The target is a PilZ domain-containing protein from Pseudidiomarina.

Target sequence: MATKRLNIDTEEQLRRAYMPFIKQGALFVATDDPYKLGDELTLVVRLPEDTEDTLVKGTVVWLSPATASTSDLRGIGVQFRDDKSHLRNRIETKLGNFGESASPTATM

Starting binder sequence: SEEFLRAIERILREVFGGNPINALRFVSRLRSSEDPPEVLEEMLDIVEGEPYKSVLKRVYREYLRERQ

Predicted starting complex, target first:
Amino acid sequence: MATKRLNIDTEEQLRRAYMPFIKQGALFVATDDPYKLGDELTLVVRLPEDTEDTLVKGTVVWLSPATASTSDLRGIGVQFRDDKSHLRNRIETKLGNFGESASPTATM
Amino acid sequence: SEEFLRAIERILREVFGGNPINALRFVSRLRSSEDPPEVLEEMLDIVEGEPYKSVLKRVYREYLRERQ
């Protein structure tokens, strides 16, 4: 079984990798390695400012075209499977979907 | 055409706000496809939630309109 490590150092990098619109959530993995839809793999994810890795099983549900113009656009979307560690919620917390700066009083 | 794709990109950016990379990922797949409506049908199978579903359905209609 394939394993991919994702060390995500900043909130901007996390925001660019996160695919909130995919059922169950997903992370985009920039890679030129060959994959097919339905491939299963393990992601080893280090979120910004976290000291521990999170492991999540995933399924490839998104394939970028090989002709994508930049390396940032070439890769795969890996849908979270059986997210027992609640990685999706932890990502959304880091991105501030309900953080203090998003409240009406904090914004103004 | 590039003008059409820019219009589609603009629509998609409305959904993704200040982080447009996901809109560019969608456009990249649509630009590379010989049958973009079929790609959009596939995308609708894996996407959840609003406004993502509604916007993809709108983009689908724009492609059908472009075909005439």

Every structure and binding effect described here is a prediction, and none has been measured.

## Step 1: Helices 2 and 3

What happens when the starting binder takes L24->M + R29->F + S32->I + D45->E? It scores far below the start, and no reliable complex emerges. In the start, helix 2 sets R29 against target W62 and S32 against target P65, with a hydrogen bond to target T67. L24 grazes target L73, and the backbone of D45 bonds to target K23. With these swaps made together, none can be singled out.

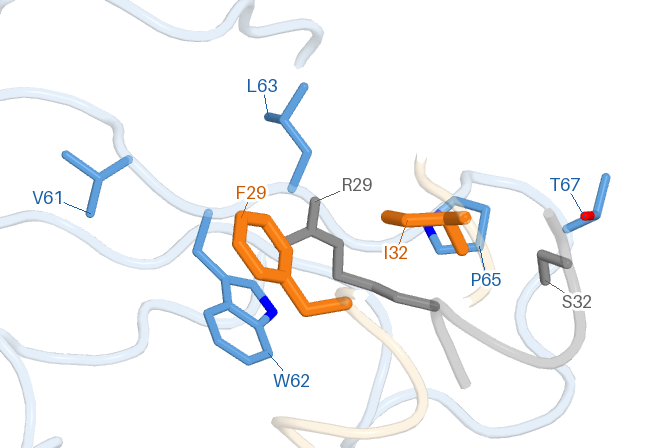
R29->F and S32->I near target W62, P65 and T67, with old side chains gray, new ones orange and target residues blue. These views use one predicted model apiece and draw its polar contacts as dashes; the description keeps to bonds found in a majority of the models.

## Step 2: Larger side chains

How does N19->Y + L24->F + I46->F + V47->I fare? It is predicted to bind more weakly. Loop residue Y19 reaches target Y18, P20 and L95 but gives up asparagine's hydrogen bond to the backbone of target R15, which binder G18 now bonds to. F24 meets target L73, and I47 stays on target F21. However, F46 loses target I22, and S32 loses its bond to target T67. Reaching more of the target evidently need not improve the fit.

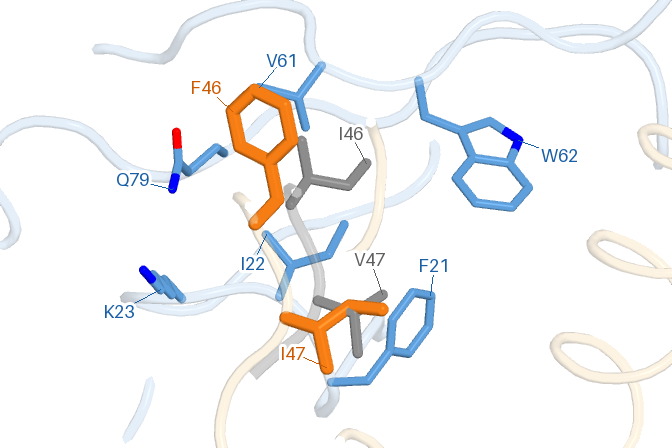
I46->F and V47->I near target F21, I22, K23 and V61.

## Step 3: Along helix 2

What about L24->M + R25->A + F26->I + R29->H? The design is far inferior by the score, with no dependable placement on the target. Originally R25, F26 and R29 all lie against target W62, and R25 also touches target F28 and bonds to the backbone of target R16. Shortening them together may strip the cover from that tryptophan.

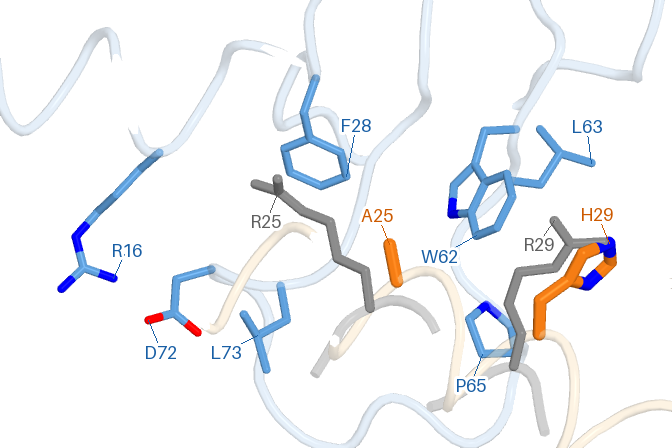
R25->A and R29->H near target R16, F28 and W62.

## Step 4: Position 45

What does D45->Y do alone? It is predicted to weaken binding. Both residues, in helix 3, hydrogen-bond to target K23 through their own backbone. The ring adds no contact, and the unchanged bond leaves the decline unexplained.

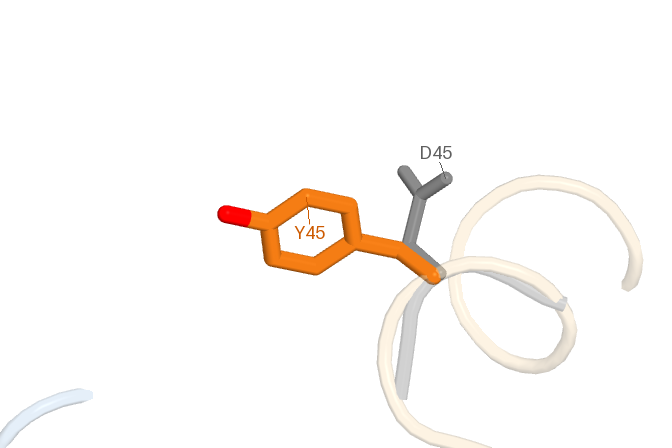
D45->Y, with no target residue close enough to be drawn.

## Step 5: Position 48

What follows from reversing a loop charge with E48->R? The variant scores below the start. E48 forms a salt bridge with target R88 and rests against target K23. Arginine keeps the backbone bond to target F21, adds a bond to target P20 and finds its own salt bridge with target E92. It also puts a positive charge beside R88, and trading attraction for repulsion there probably outweighs the gains.

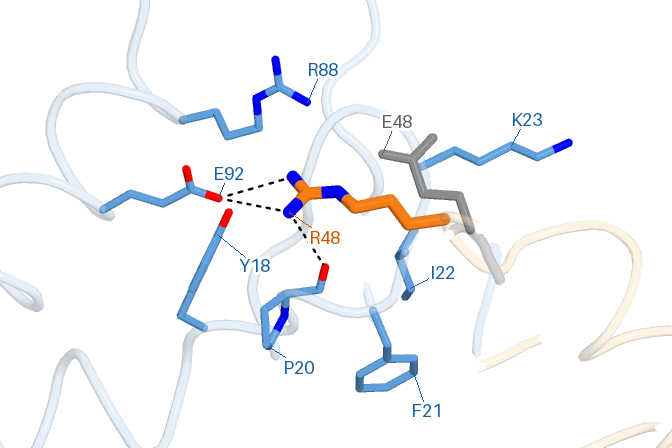
E48->R among target P20, F21, K23, R88 and E92.

## Step 6: Position 26

How does the binder respond to F26->K? Binding is predicted to weaken sharply, and no trustworthy complex is found. From helix 2, F26 lies against target F21 and W62. Lysine likely suits these aromatic neighbours poorly because it brings a charge into a nonpolar patch.

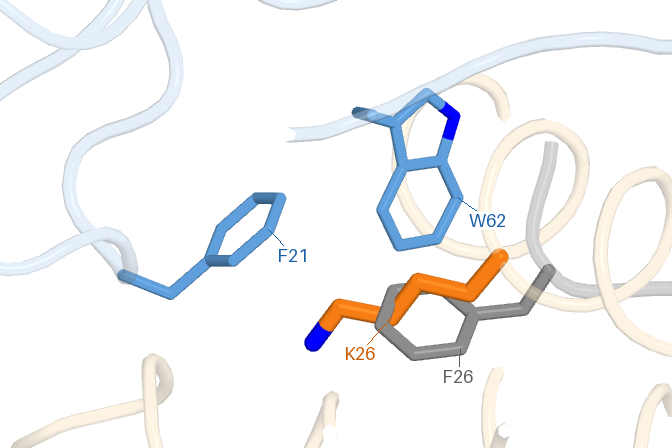
F26->K beside target F21 and W62.

## Step 7: Position 19

What does one extra methylene, N19->Q, change? It is predicted to strengthen binding, and this design becomes the parent for further swaps. Like asparagine, glutamine touches target R15 and bonds to its backbone. It also bonds to the backbone of target Y18 and touches target P20, so the longer amide plausibly reaches this stretch more comfortably.

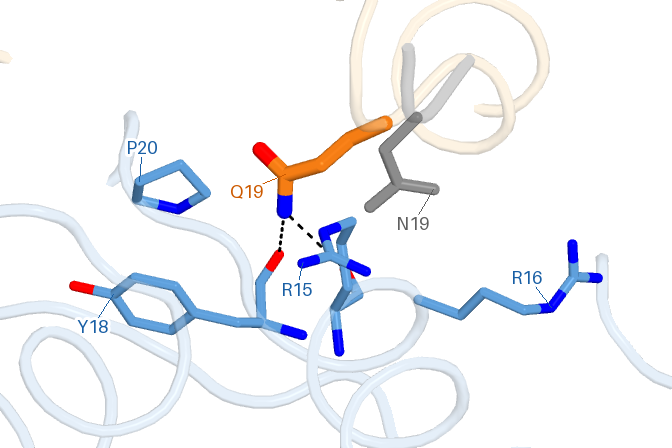
N19->Q beside target R15, Y18 and P20.

## Step 8: Position 29

Where does R29->H leave the new parent? The variant scores far below it. Histidine gains a hydrogen bond to the backbone of target L63 but leaves target W62, and binder Y52 slips off target P20. Arginine's long chain and flat, charged tip can lie along an aromatic ring, which the shorter histidine may imitate poorly.

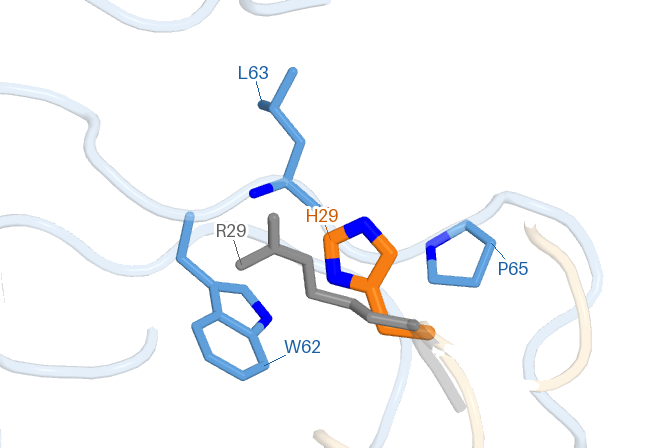
R29->H near target W62, L63 and P65.

## Step 9: Position 57

Does the conservative K57->R in helix 4 matter? The design is predicted to bind more tightly and becomes the parent. Neither residue touches the target consistently, and in this model Q19 loses its bonds to target R15 and Y18 while Y52 loses target P20. The contacts do not explain the gain.

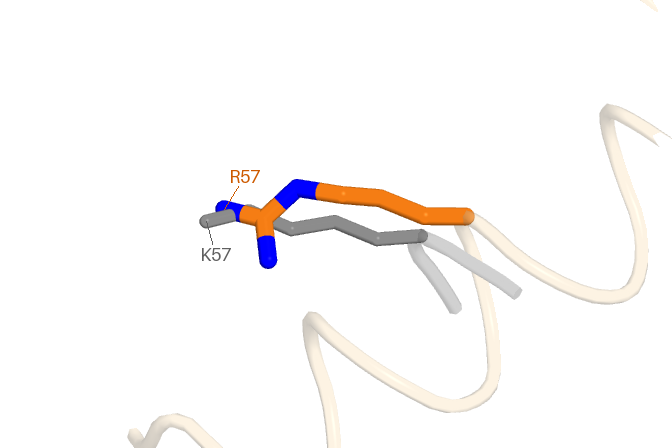
K57->R, with no target residue near enough to be shown.

## Step 10: Position 46

What comes of I46->W? It is far inferior to the parent by the score. In helix 3, isoleucine fits against target I22 and V61. Tryptophan keeps V61 and the backbone bond to target K23, and reaches target Q79, but loses I22, as phenylalanine did in step 2. Q19 regains its bonds without rescuing the design. The site seems shaped for a branched aliphatic side chain.

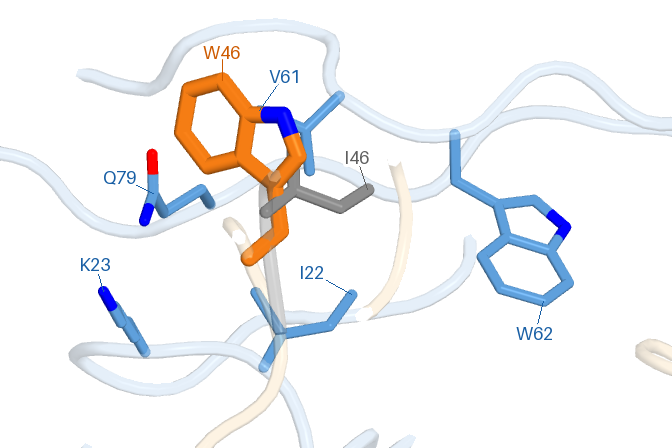
I46->W among target I22, K23, V61 and Q79.

## Step 11: Position 21

What is the effect of an acid in helix 2, I21->E? The variant is predicted to bind much more weakly. Both side chains lie against target R16, but glutamate forms no salt bridge with it here, and Q19's recovered bond to target R15 does not compensate. Perhaps this spot wants a nonpolar partner for the arginine's hydrocarbon stem.

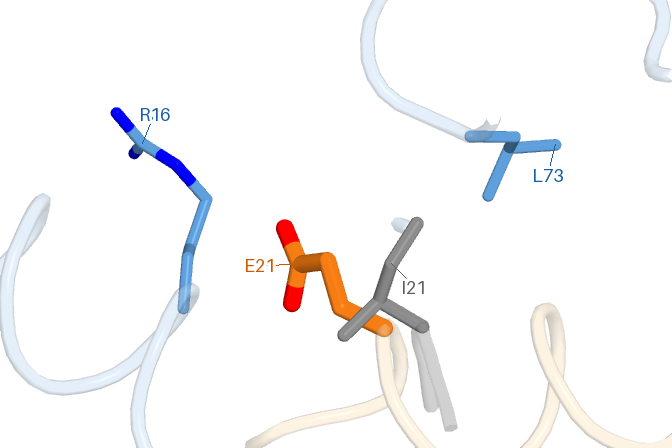
I21->E near target R16 and L73.

## Step 12: Position 47

How does the similarly sized V47->T compare? It scores below the parent. In the loop, valine only brushes target F21, I22 and K23, whereas threonine settles against F21. Binder Q19 and N22 gain bonds to the target backbone, but neighbouring E48 loses its salt bridge with target R88. That loss, shared with step 5, may be the cost.

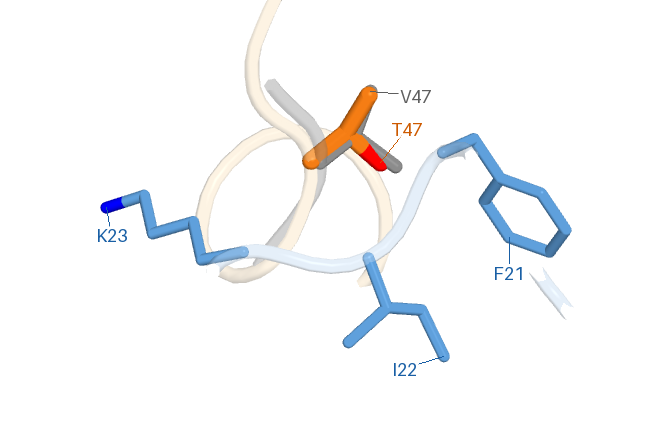
V47->T beside target F21, I22 and K23.

## Step 13: Smaller and uncharged side chains

What do F26->V + S32->A + D35->N + D45->A do together? They are predicted to strengthen binding, and all pass into the new parent. V26 keeps target W62 while releasing target F21, A32 stays against target P65, and A45 retains the backbone bond to target K23. Loop position 35 has no lasting contact before or after. Elsewhere, Q19 bonds to target R15 and Y18 again, and N22 to Y18.

No single swap can take the credit. Still, set beside step 6, this suggests that position 26 needs nonpolar character more than a ring.

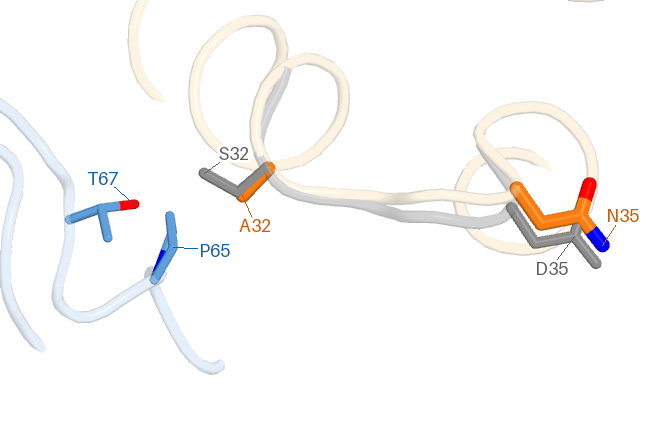
S32->A and D35->N, with target P65 and T67.

## Step 14: Position 29 in a new setting

How does R29->H behave in this parent? It is predicted to weaken binding greatly. Histidine again bonds to the backbone of target L63, and this time it also stays against target W62. Simple loss of that contact therefore cannot explain both results. Arginine's reach or positive charge probably matters.

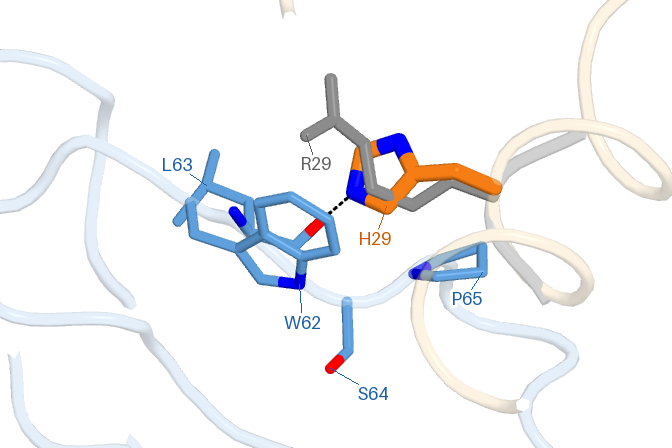
R29->H beside target W62, L63, S64 and P65.

## Step 15: Position 21 in a new setting

And how does I21->E fare here? It is inferior by the score, though less severely than in step 11. Glutamate now makes a salt bridge with target R16, but it loses isoleucine's contact with target L73 and sits near the like charge of target E12. Both results fit a preference for a hydrophobic residue, even when an ion pair is available.

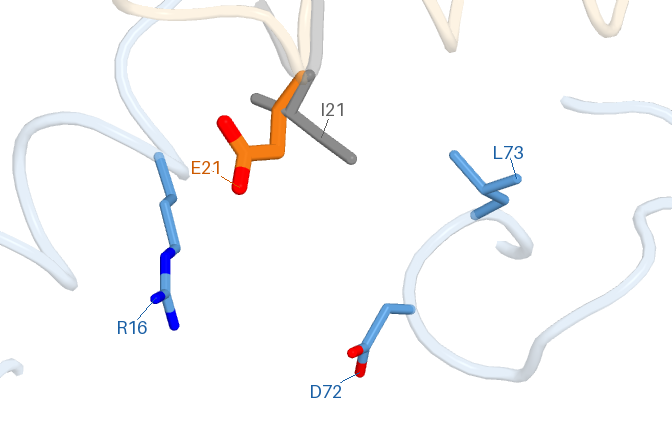
I21->E near target R16, D72 and L73.

## Step 16: Position 52

What happens with Y52->K in helix 4? The design is predicted to bind far more weakly. Tyrosine covers target P20 and F21, while lysine touches only F21. Binder V47 also loses F21, and binder K53 ends up near the like charge of target K23. A broad ring appears to cover this nonpolar loop better than a flexible, charged chain.

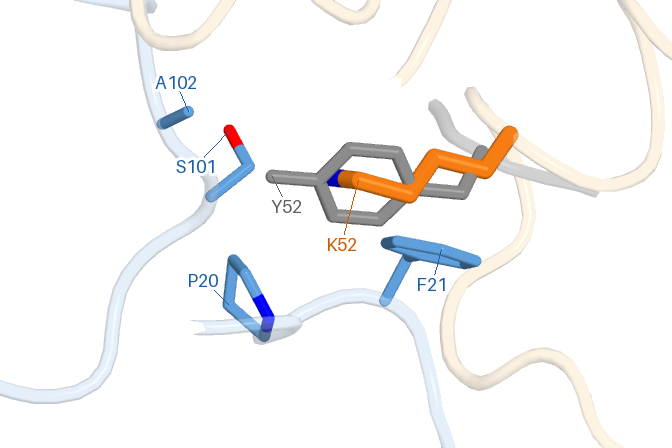
Y52->K beside target P20 and F21.

## Step 17: Both arginines, with 45 and 47

What results from R25->S + R29->D + A45->K + V47->A? It scores far below the parent, and its position on the target cannot be modelled reliably. In the parent, R25 bonds to the backbones of target R16 and D72 and touches target F28, and both arginines flank target W62. A45 bonds to target K23, and V47 touches target F21. Short serine and aspartate are unlikely to span the arginines' contacts, though the other swaps may contribute.

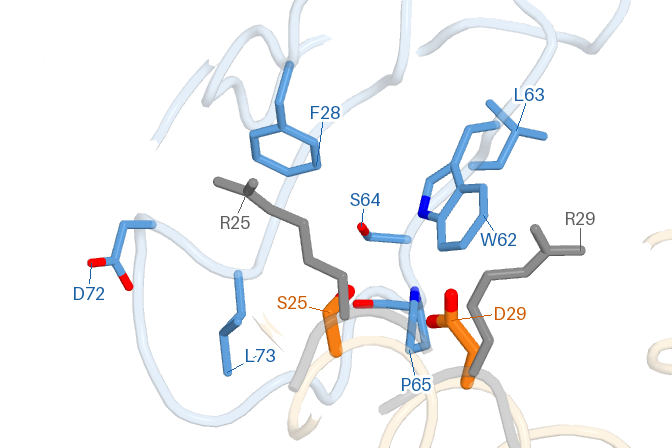
R25->S and R29->D laid onto the parent's pose, near target F28, W62 and D72.

## Step 18: Helices 1 and 2

Where does F16->M + I21->V + R25->I + R29->E land? It is far inferior by the score and yields no credible complex. The parent's F16, in helix 1, touches target F21, and I21 touches target R16 and L73. Isoleucine at 25 cannot supply arginine's side-chain hydrogen bonds, and glutamate reverses the charge beside target W62. Any of these changes could contribute.

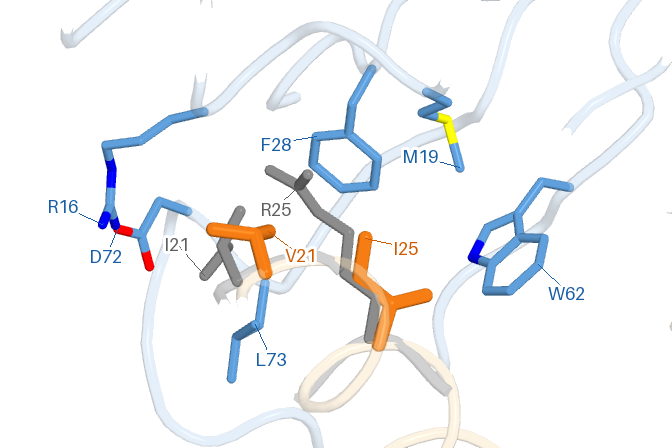
R25->I and I21->V laid onto the parent's pose, near target R16, F28, W62 and L73.

## What the target favors

The best design is the parent from step 13, carrying N19->Q + F26->V + S32->A + D35->N + D45->A + K57->R. It scores far above the start, and its interface is predicted with confidence.

Final binder sequence: SEEFLRAIERILREVFGGQPINALRVVSRLRASENPPEVLEEMLAIVEGEPYKSVLRRVYREYLRERQ

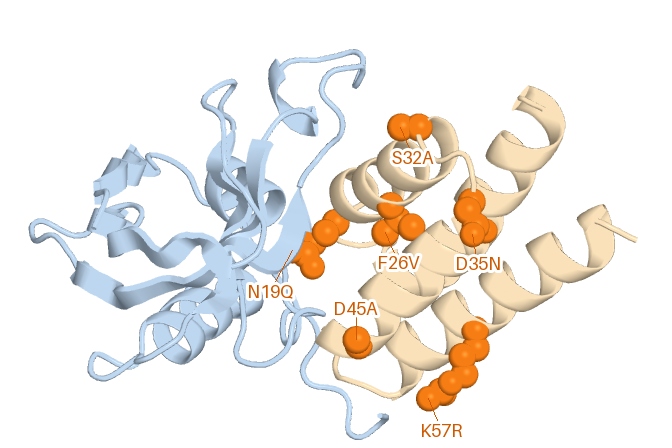
The whole final complex, with the target pale blue, the binder pale orange and side chains that differ from the start as orange spheres.

The predictions favor a binder that surrounds target F21 and W62. Binder F16, N22, V47 and Y52 gather around F21, while R25, V26, R29 and M43 cover W62. They favor arginine at 29 and probably at 25, which was changed only alongside other residues.

On the binder, the preferred side chains are branched and hydrophobic at 21, 46 and 47, nonpolar at 26, aromatic at 52 and acidic at 48, facing target R88. Glutamine suits position 19, beside the backbone of target R15 and Y18. Alanine is accommodated at 32 and 45, and arginine at 57 is favored for reasons the contacts do not show.

The predictions argue against histidine at 29, glutamate at 21, lysine at 26 or 52, large rings at 45 or 46, threonine at 47 and a positive charge facing target R88. A new hydrogen bond or salt bridge tends not to pay when it displaces a side chain that already fits.